Researcher: The target is a Nif11 family protein from Thiobacillus sp., possibly just one domain of it. The antibody Fv sits on a mostly helical surface with an adjoining loop.

Target sequence: MLKAALERDTQNRPFEKSIKQFGEIVMAEPALLAKLEETRDANSFIATYCKLASEKGIHFTPDDMRIVVQEQKQGSNWVIPKAVLNIVRERF

Starting Fv, numbered sequentially along each chain: VH: EVQLLESGGGLVQPGGSLRLSCAASGFTFDIYEMNWVRQAPGKGLEWVSSIKNKNGKTYYADSVKGRFTISRDNSKNTLYLQMNSLRAEDTAVYYCAGPVLSDPLYVWGQGTTVTVSS VL: DIQMTQSPSSLSASVGDRVTITCRSSQRISDFLNWYQQKPGKAPKLLIFVADFLTSGVPSRFRGSGSETDFTLTISGLQPEDSATYYCQQLRSDSWTFGGGTKVEIK

Predicted starting complex, target first:
Amino acid sequence: MLKAALERDTQNRPFEKSIKQFGEIVMAEPALLAKLEETRDANSFIATYCKLASEKGIHFTPDDMRIVVQEQKQGSNWVIPKAVLNIVRERF
Amino acid sequence: EVQLLESGGGLVQPGGSLRLSCAASGFTFDIYEMNWVRQAPGKGLEWVSSIKNKNGKTYYADSVKGRFTISRDNSKNTLYLQMNSLRAEDTAVYYCAGPVLSDPLYVWGQGTTVTVSS
Amino acid sequence: DIQMTQSPSSLSASVGDRVTITCRSSQRISDFLNWYQQKPGKAPKLLIFVADFLTSGVPSRFRGSGSETDFTLTISGLQPEDSATYYCQQLRSDSWTFGGGTKVEIK
């Protein structure tokens, strides 16, 4: 991820709230965790996260997700629960 | 910038061996799975092998199982394919490829050519 | 193994045409399918991932659809630069499996 792209998005990031909101739902619903486990790479995980969130009325894009995941790998953001990322860690 | 660069291709006789390398740069190599994909002249894409990140699990197409070994050296950001008992049907351009986070693309190298001929 | 059957193997069409390429899997793969474009002498380029997400920088005339076993790539308003071979690839299993490819030629 380019540093400049992250900086452009810092002040106008409503997607963080939405991504966090859906992460809390995933932690509460084993079927959602099981679906995310079926993914086999980072792009499939990100896309599936977006699609499942949309089914719950929560909207964000794959690009939004990439920003968040990159920041969590750098230790600067806690938007996606660690337990959710742990099921796909080997794909990241 | 994210890049993959293959090397080690060449002309080899049937039954011979080659070792392919794929040098990665611009991303955190050790957390991503890596793949080899080949393409015979005038033919389609054929997946050859995968290696997962730190757990090291490996997977092979039936056509190469027992003859090819995928490996990685995360300290050198390098993926390898050891090819033994080469056959004429292994003649192809060999690509390394893998998913990355910094761009939604599956990153691909430009390929290295292996020719197996008497 | 999951087998991917792609059709047609080749087609010839005029600039501006709507082109449809299909990919069928031997097993249910949900929506875990990518589409690639490959031009001669070049590595494949991702167009669409997970059935219907358009990759950044890819023109909106490309569209993916389908799920489970039947998937479609549609090019609406074919352009000269779309002359290429297109491949589907399943992402359900730990191996990658590609379709046989569709060569698109401009008349």
């Amino acid at each position: 991820m380019l540093k400049a792209a992250l900086e452009r998005d810092t002040q106008n990031r409503p997607f963080e709230k939405s991504i966090k909101q859906f992460g809390e739902i995933v932690m509460a619903e084993p079927a959602l965790l099981a679906k995310l486990e079926e993914t086999r790479d980072a792009n499939s995980f990100i896309a599936t996260y977006c699609k499942l969130a949309s089914e719950k009325g929560i909207h964000f894009t794959p690009d939004d997700m990439r920003i968040v995941v990159q920041e969590q790998k750098q230790g600067s953001n806690w938007v996606i629960p660690k337990a959710v990322l742990n099921i796909v860690r080997e794909r990241f | 910038e994210v890049q993959l660069l293959e090397s080690g291709g060449g002309l080899v006789q049937p039954g011979g061996s080659l070792r392919l390398s794929c040098a990665a740069s611009g991303f955190t190599f050790d957390i991503y799975e890596m793949n080899w994909v080949r393409q015979a002249p005038g033919k389609g894409l054929e997946w050859v092998s995968s290696i997962k990140n730190k757990n090291g699990k490996t997977y092979y197409a039936d056509s190469v199982k027992g003859r090819f070994t995928i490996s990685r050296d995360n300290s050198k950001n390098t993926l390898y394919l050891q090819m033994n008992s080469l056959r004429a049907e292994d003649t192809a351009v060999y690509y390394c490829a893998g998913p990355v986070l910094s761009d939604p693309l599956y990153v691909w190298g430009q390929g290295t050519t292996v020719t197996v001929s008497s | 193994d999951i087998q991917m059957t792609q059709s047609p193997s080749s087609l010839s069409a005029s600039v501006g045409d709507r082109v449809t390429i299909t990919c069928r899997s031997s097993q249910r793969i949900s929506d875990f399918l990518n589409w690639y474009q490959q031009k001669p002498g070049k590595a494949p380029k991702l167009l669409i991932f997970v059935a219907d997400f358009l990759t950044s920088g890819v023109p909106s005339r490309f569209r993916g659809s389908g799920s489970e076993t039947d998937f479609t790539l549609t090019i609406s308003g074919l352009q000269p630069e779309d002359s290429a071979t297109y491949y589907c690839q399943q992402l359900r299993s730990d191996s990658w499996t590609f379709g046989g490819g569709t060569k698109v030629e401009i008349k």

Modeller: All structures and binding effects here are computed, and none is measured.

Researcher: One mutant combines heavy N53W, L101F and Y106H. N53 grazes target F92, L101 lies against A42, V69, K73 and F92, and Y106 hydrogen-bonds to D41.

Modeller: It scores far below the start, with no reliable pose. Added bulk or a lost hydrogen bond could be responsible.

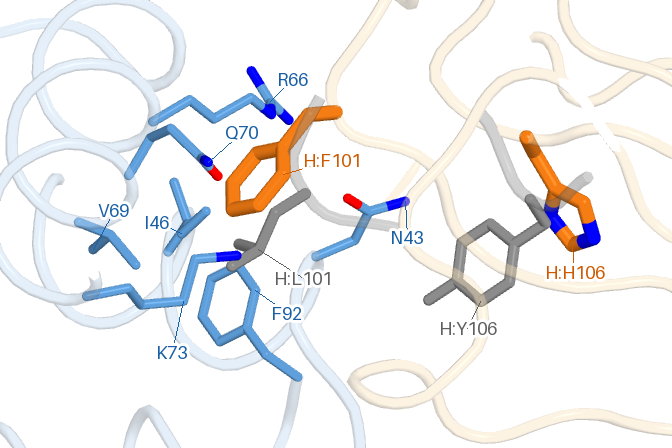
Heavy L101F and Y106H near target N43, V69 and F92, with old side chains gray, new ones orange and target residues blue. The close-ups each come from a single predicted structure, whose polar contacts are dashed; some don't hold up in repeat predictions, and the text doesn't count them.

Researcher: What about heavy I31D and P99S with light L91F? I31 rests on target F92, P99 on D41, and L91 brushes R40, D41 and S44.

Modeller: This is predicted to be very damaging. The placement is too uncertain to show why.

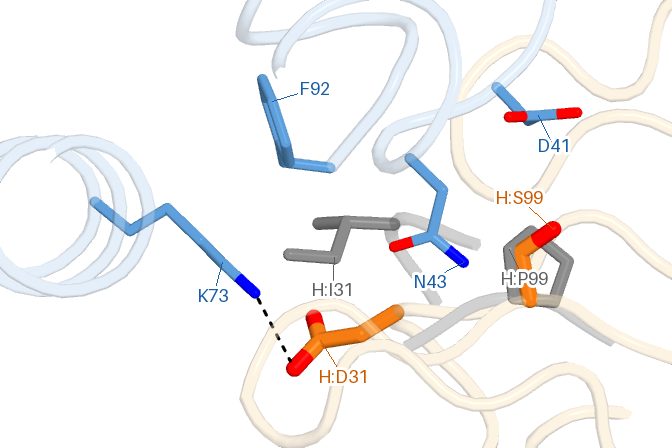
Heavy I31D and P99S with target D41, N43, K73 and F92.

Researcher: And heavy P99S, D103Q and L105G, all in CDR-H3? Besides P99 on target D41, D103 skims R66 and L105 skims N43.

Modeller: The modelled interface improves, making this the best design so far. The new residues touch only lightly, while light F32 gains target S44. A more flexible loop may settle better, but no single swap can take the credit.

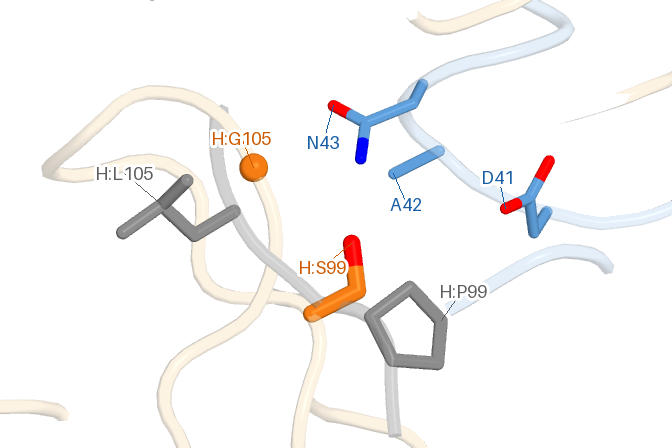
Heavy P99S and L105G beside target D41, A42 and N43.

Researcher: From there, take heavy N53I and P104E with light L91F. N53 grazes target K73 and F92, P104 grazes D63 and R66, and L91 remains by R40, D41 and S44.

Modeller: The mutant scores far lower, and has no dependable pose to explain it.

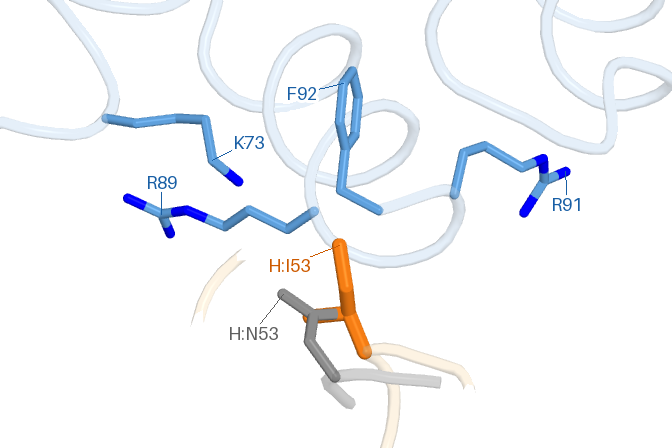
Heavy N53I laid onto the earlier pose, near target K73, R89, R91 and F92.

Researcher: How about heavy Y106R with light D31E and F32L? Y106 hydrogen-bonds to target D41, D31 pairs with K51, and F32 covers E38, T39 and S44.

Modeller: The modelled interaction gets much weaker, and the pose is uncertain. Removing two aromatic rings from the interface may be the cost.

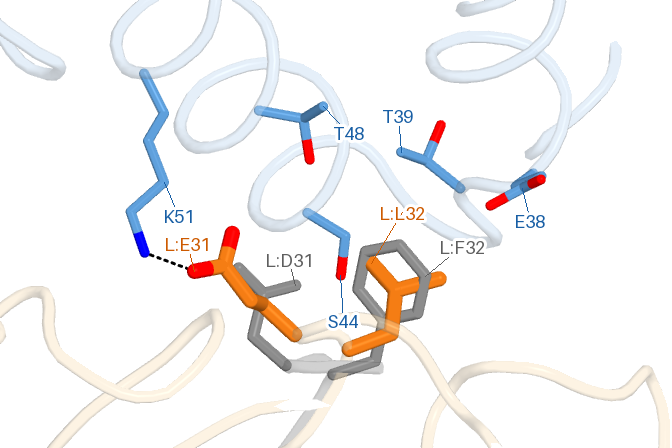
Light F32L and D31E with target E38, T39, S44 and K51.

Researcher: Consider heavy I31T and Y32K with light D52Y. Here I31 has no stable contact, Y32 leans on target F92, and D52 forms a salt bridge with K51.

Modeller: The modelled interface deteriorates. T31 hydrogen-bonds to target K73 and the F92 backbone, but K32 puts positive charge near K73. Y52 cannot keep the salt bridge, and light V50's bond to K51 and D94's bridge to R40 also go. Poorer charge matching probably outweighs the gains.

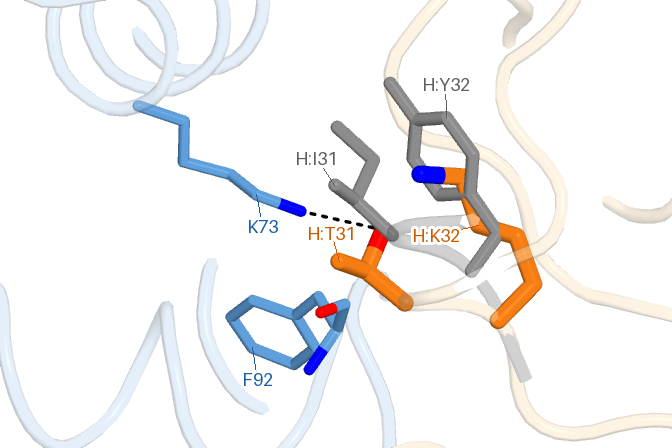
Heavy Y32K and I31T next to target K73 and F92.

Researcher: What does light T55Q do? This CDR-L2 threonine has no lasting target contact.

Modeller: It is predicted to be advantageous, and joins the best design so far. The glutamine makes no lasting contact either, so the contacts don't explain the gain.

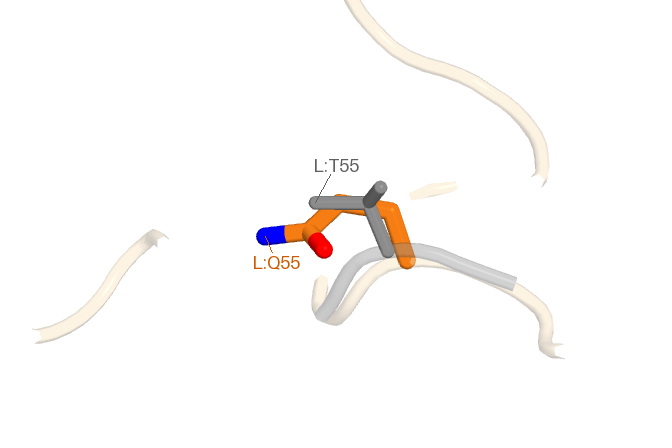
Light T55Q, with no target residue close enough to draw.

Researcher: On that design, try heavy F29L and I31D with light L91F. F29 is off the interface, I31 now rests on target K73, and L91 keeps its faint contacts.

Modeller: That scores far below the best design so far. D31 only brushes K73 and F92, while F91 presses on R40 and S44. Three heavy-chain hydrogen bonds vanish, possibly driving the drop: K52 to the target R40 backbone, S99 to D41, and the V100 backbone to N43.

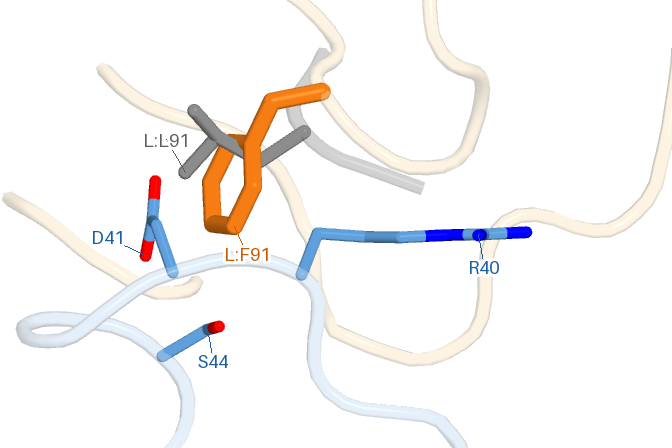
Light L91F among target R40, D41 and S44.

Researcher: And light L91F alone, replacing the CDR-L3 leucine that brushes those three target residues?

Modeller: The predicted damage is severe. The ring again meets R40 and S44, and the same three bonds go. In this background, its bulk may displace the heavy loops.

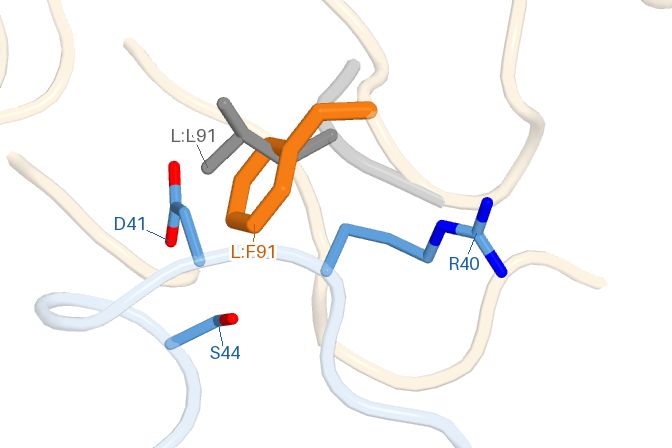
Light L91F facing target R40, D41 and S44.

Researcher: What about heavy P104E alone? The proline has no persistent contact at this point.

Modeller: It is predicted to be tolerated, scoring about level, and is not kept. The glutamate also stays clear of the target, though heavy S99 gains a hydrogen bond to the N43 backbone, and the S102 backbone gains one to R66.

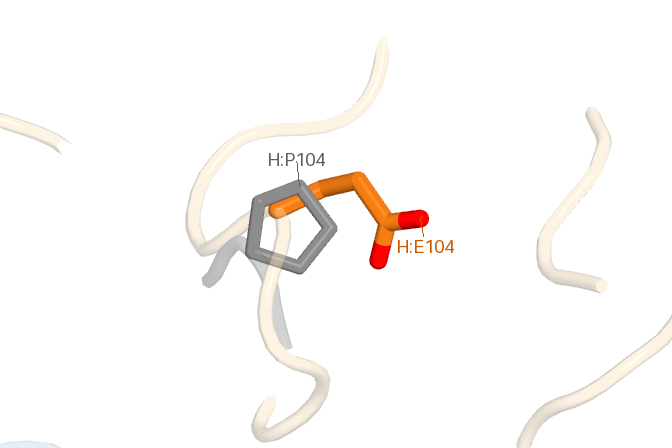
Heavy P104E, with no target residue within drawing range.

Researcher: Take heavy I31N and S102D with light F53W. I31 sits on target K73, S102 skims R66 and Q70, and F53 covers A47, K51 and P62.

Modeller: The modelled interface deteriorates sharply. N31 shifts to F92, D102 only grazes Q70, and W53 trades A47 for C50. The same three heavy-chain bonds disappear, suggesting a disturbed fit.

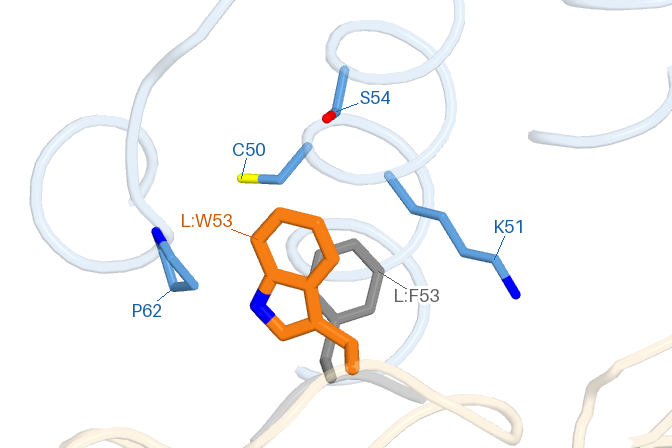
Light F53W near target C50, K51 and P62, with the old binder laid onto the new pose.

Researcher: How does heavy N55G fare with light D31E and L91K? N55 has no regular contact, D31 pairs with target K51, and L91 brushes R40, D41 and S44.

Modeller: The modelled interaction gets weaker. E31 keeps the salt bridge, and K91 reaches R40 and D41, but heavy K52 loses its R40 bond and Y106 its packing on D41. The lysine may crowd that loop.

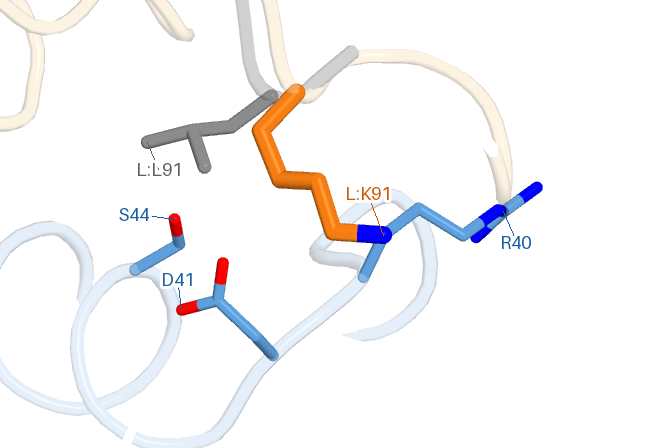
Light L91K beside target R40, D41 and S44.

Researcher: And heavy I31P and L101V with light S93G? I31 touches target K73, L101 nestles against A42, V69 and V88, and S93 grazes R40.

Modeller: This scores below the best design so far. P31 moves to F92, V101 meets V69, Q70 and F92, and the G93 backbone bonds to R40. New salt bridges to R40 and K35 apparently cannot offset losing those three heavy-chain bonds again.

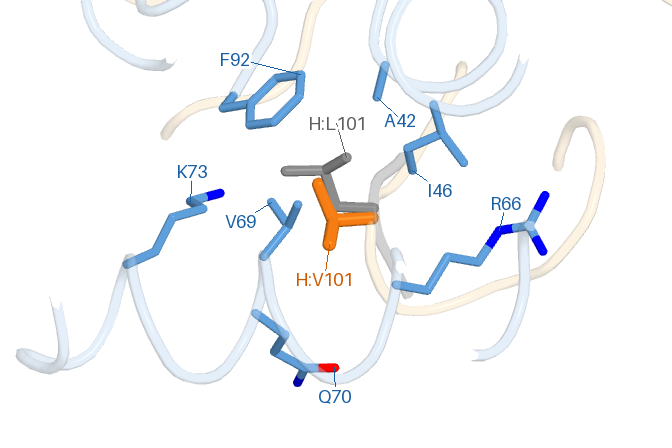
Heavy L101V with target A42, V69, Q70 and F92.

Researcher: What of heavy F29L alone, a CDR-H1 position with no stable target contact?

Modeller: It is predicted to be damaging. L29 stays off the target too, yet heavy S99, V100 and Y106 all lose contacts with N43. The phenylalanine may support the heavy loops from within.

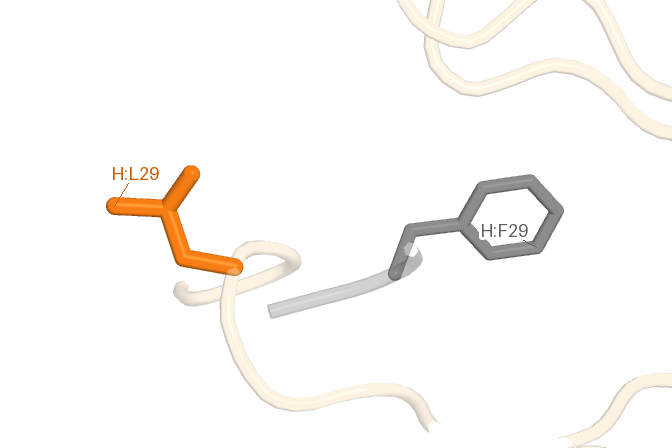
Heavy F29L, with the old binder laid onto the new pose and no target residue nearby.

Researcher: Suppose heavy I31D and P104E accompany light L91F. I31 rests on target K73, P104 lacks steady contact, and L91 brushes R40, D41 and S44.

Modeller: The modelled interface improves, and all three swaps are kept. D31 forms a salt bridge with K73, F91 lies against R40, D41 and S44, and E104 still makes no steady contact. Heavy K52 loses its R40 bond, but the S99 and V100 bonds survive, and L101 and S102 engage R66. Since L91F alone scores far lower and P104E alone is neutral, the swaps seem to depend on each other, perhaps through CDR-H3 making room for the ring.

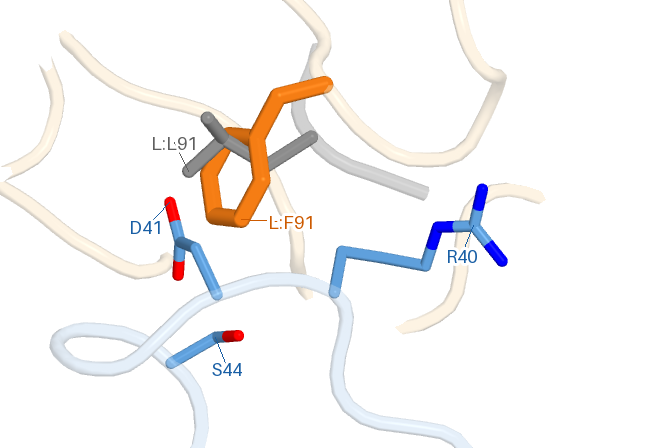
Light L91F against target R40, D41 and S44.

Researcher: Which design is best overall?

Modeller: That one, carrying heavy I31D, P99S, D103Q, P104E and L105G with light T55Q and L91F. It scores far above the start, with a confidently predicted interface.

Final Fv: VH: EVQLLESGGGLVQPGGSLRLSCAASGFTFDDYEMNWVRQAPGKGLEWVSSIKNKNGKTYYADSVKGRFTISRDNSKNTLYLQMNSLRAEDTAVYYCAGSVLSQEGYVWGQGTTVTVSS VL: DIQMTQSPSSLSASVGDRVTITCRSSQRISDFLNWYQQKPGKAPKLLIFVADFLQSGVPSRFRGSGSETDFTLTISGLQPEDSATYYCQQFRSDSWTFGGGTKVEIK

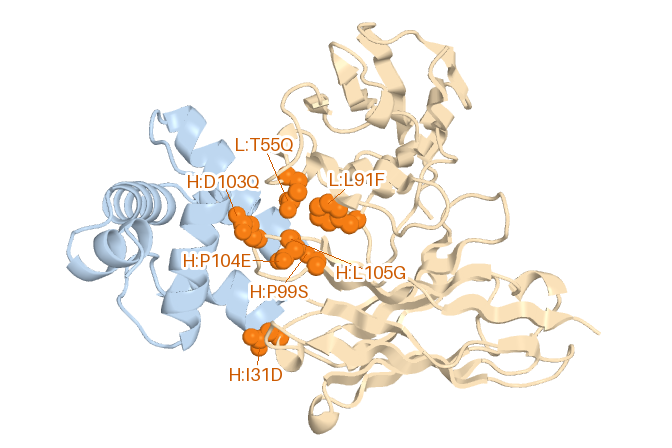
The final complex, target pale blue and binder pale orange, with changed side chains as orange spheres.

Researcher: So what does this target want from a binder?

Modeller: The predictions favor hydrogen bonds to target D41 and N43, supplied by heavy S99, Y106 and the backbones of V100 and G105. Around these, they favor acids facing target bases: heavy D31 at K73, light D31 and D52 at K51, and light D94 at R40. Hydrophobic side chains complete the fit, with heavy L101 against A42, I46 and V69, light F32 over E38 to R40, and light F53 on A47 and P62.

They argue against shrinking heavy F29 and, less certainly, against positive charge near target K73 or removing an acid beside K51. A ring at light 91 is favored only alongside heavy D31 and E104. Avoid gaining contacts at the expense of the bonds to D41 and N43.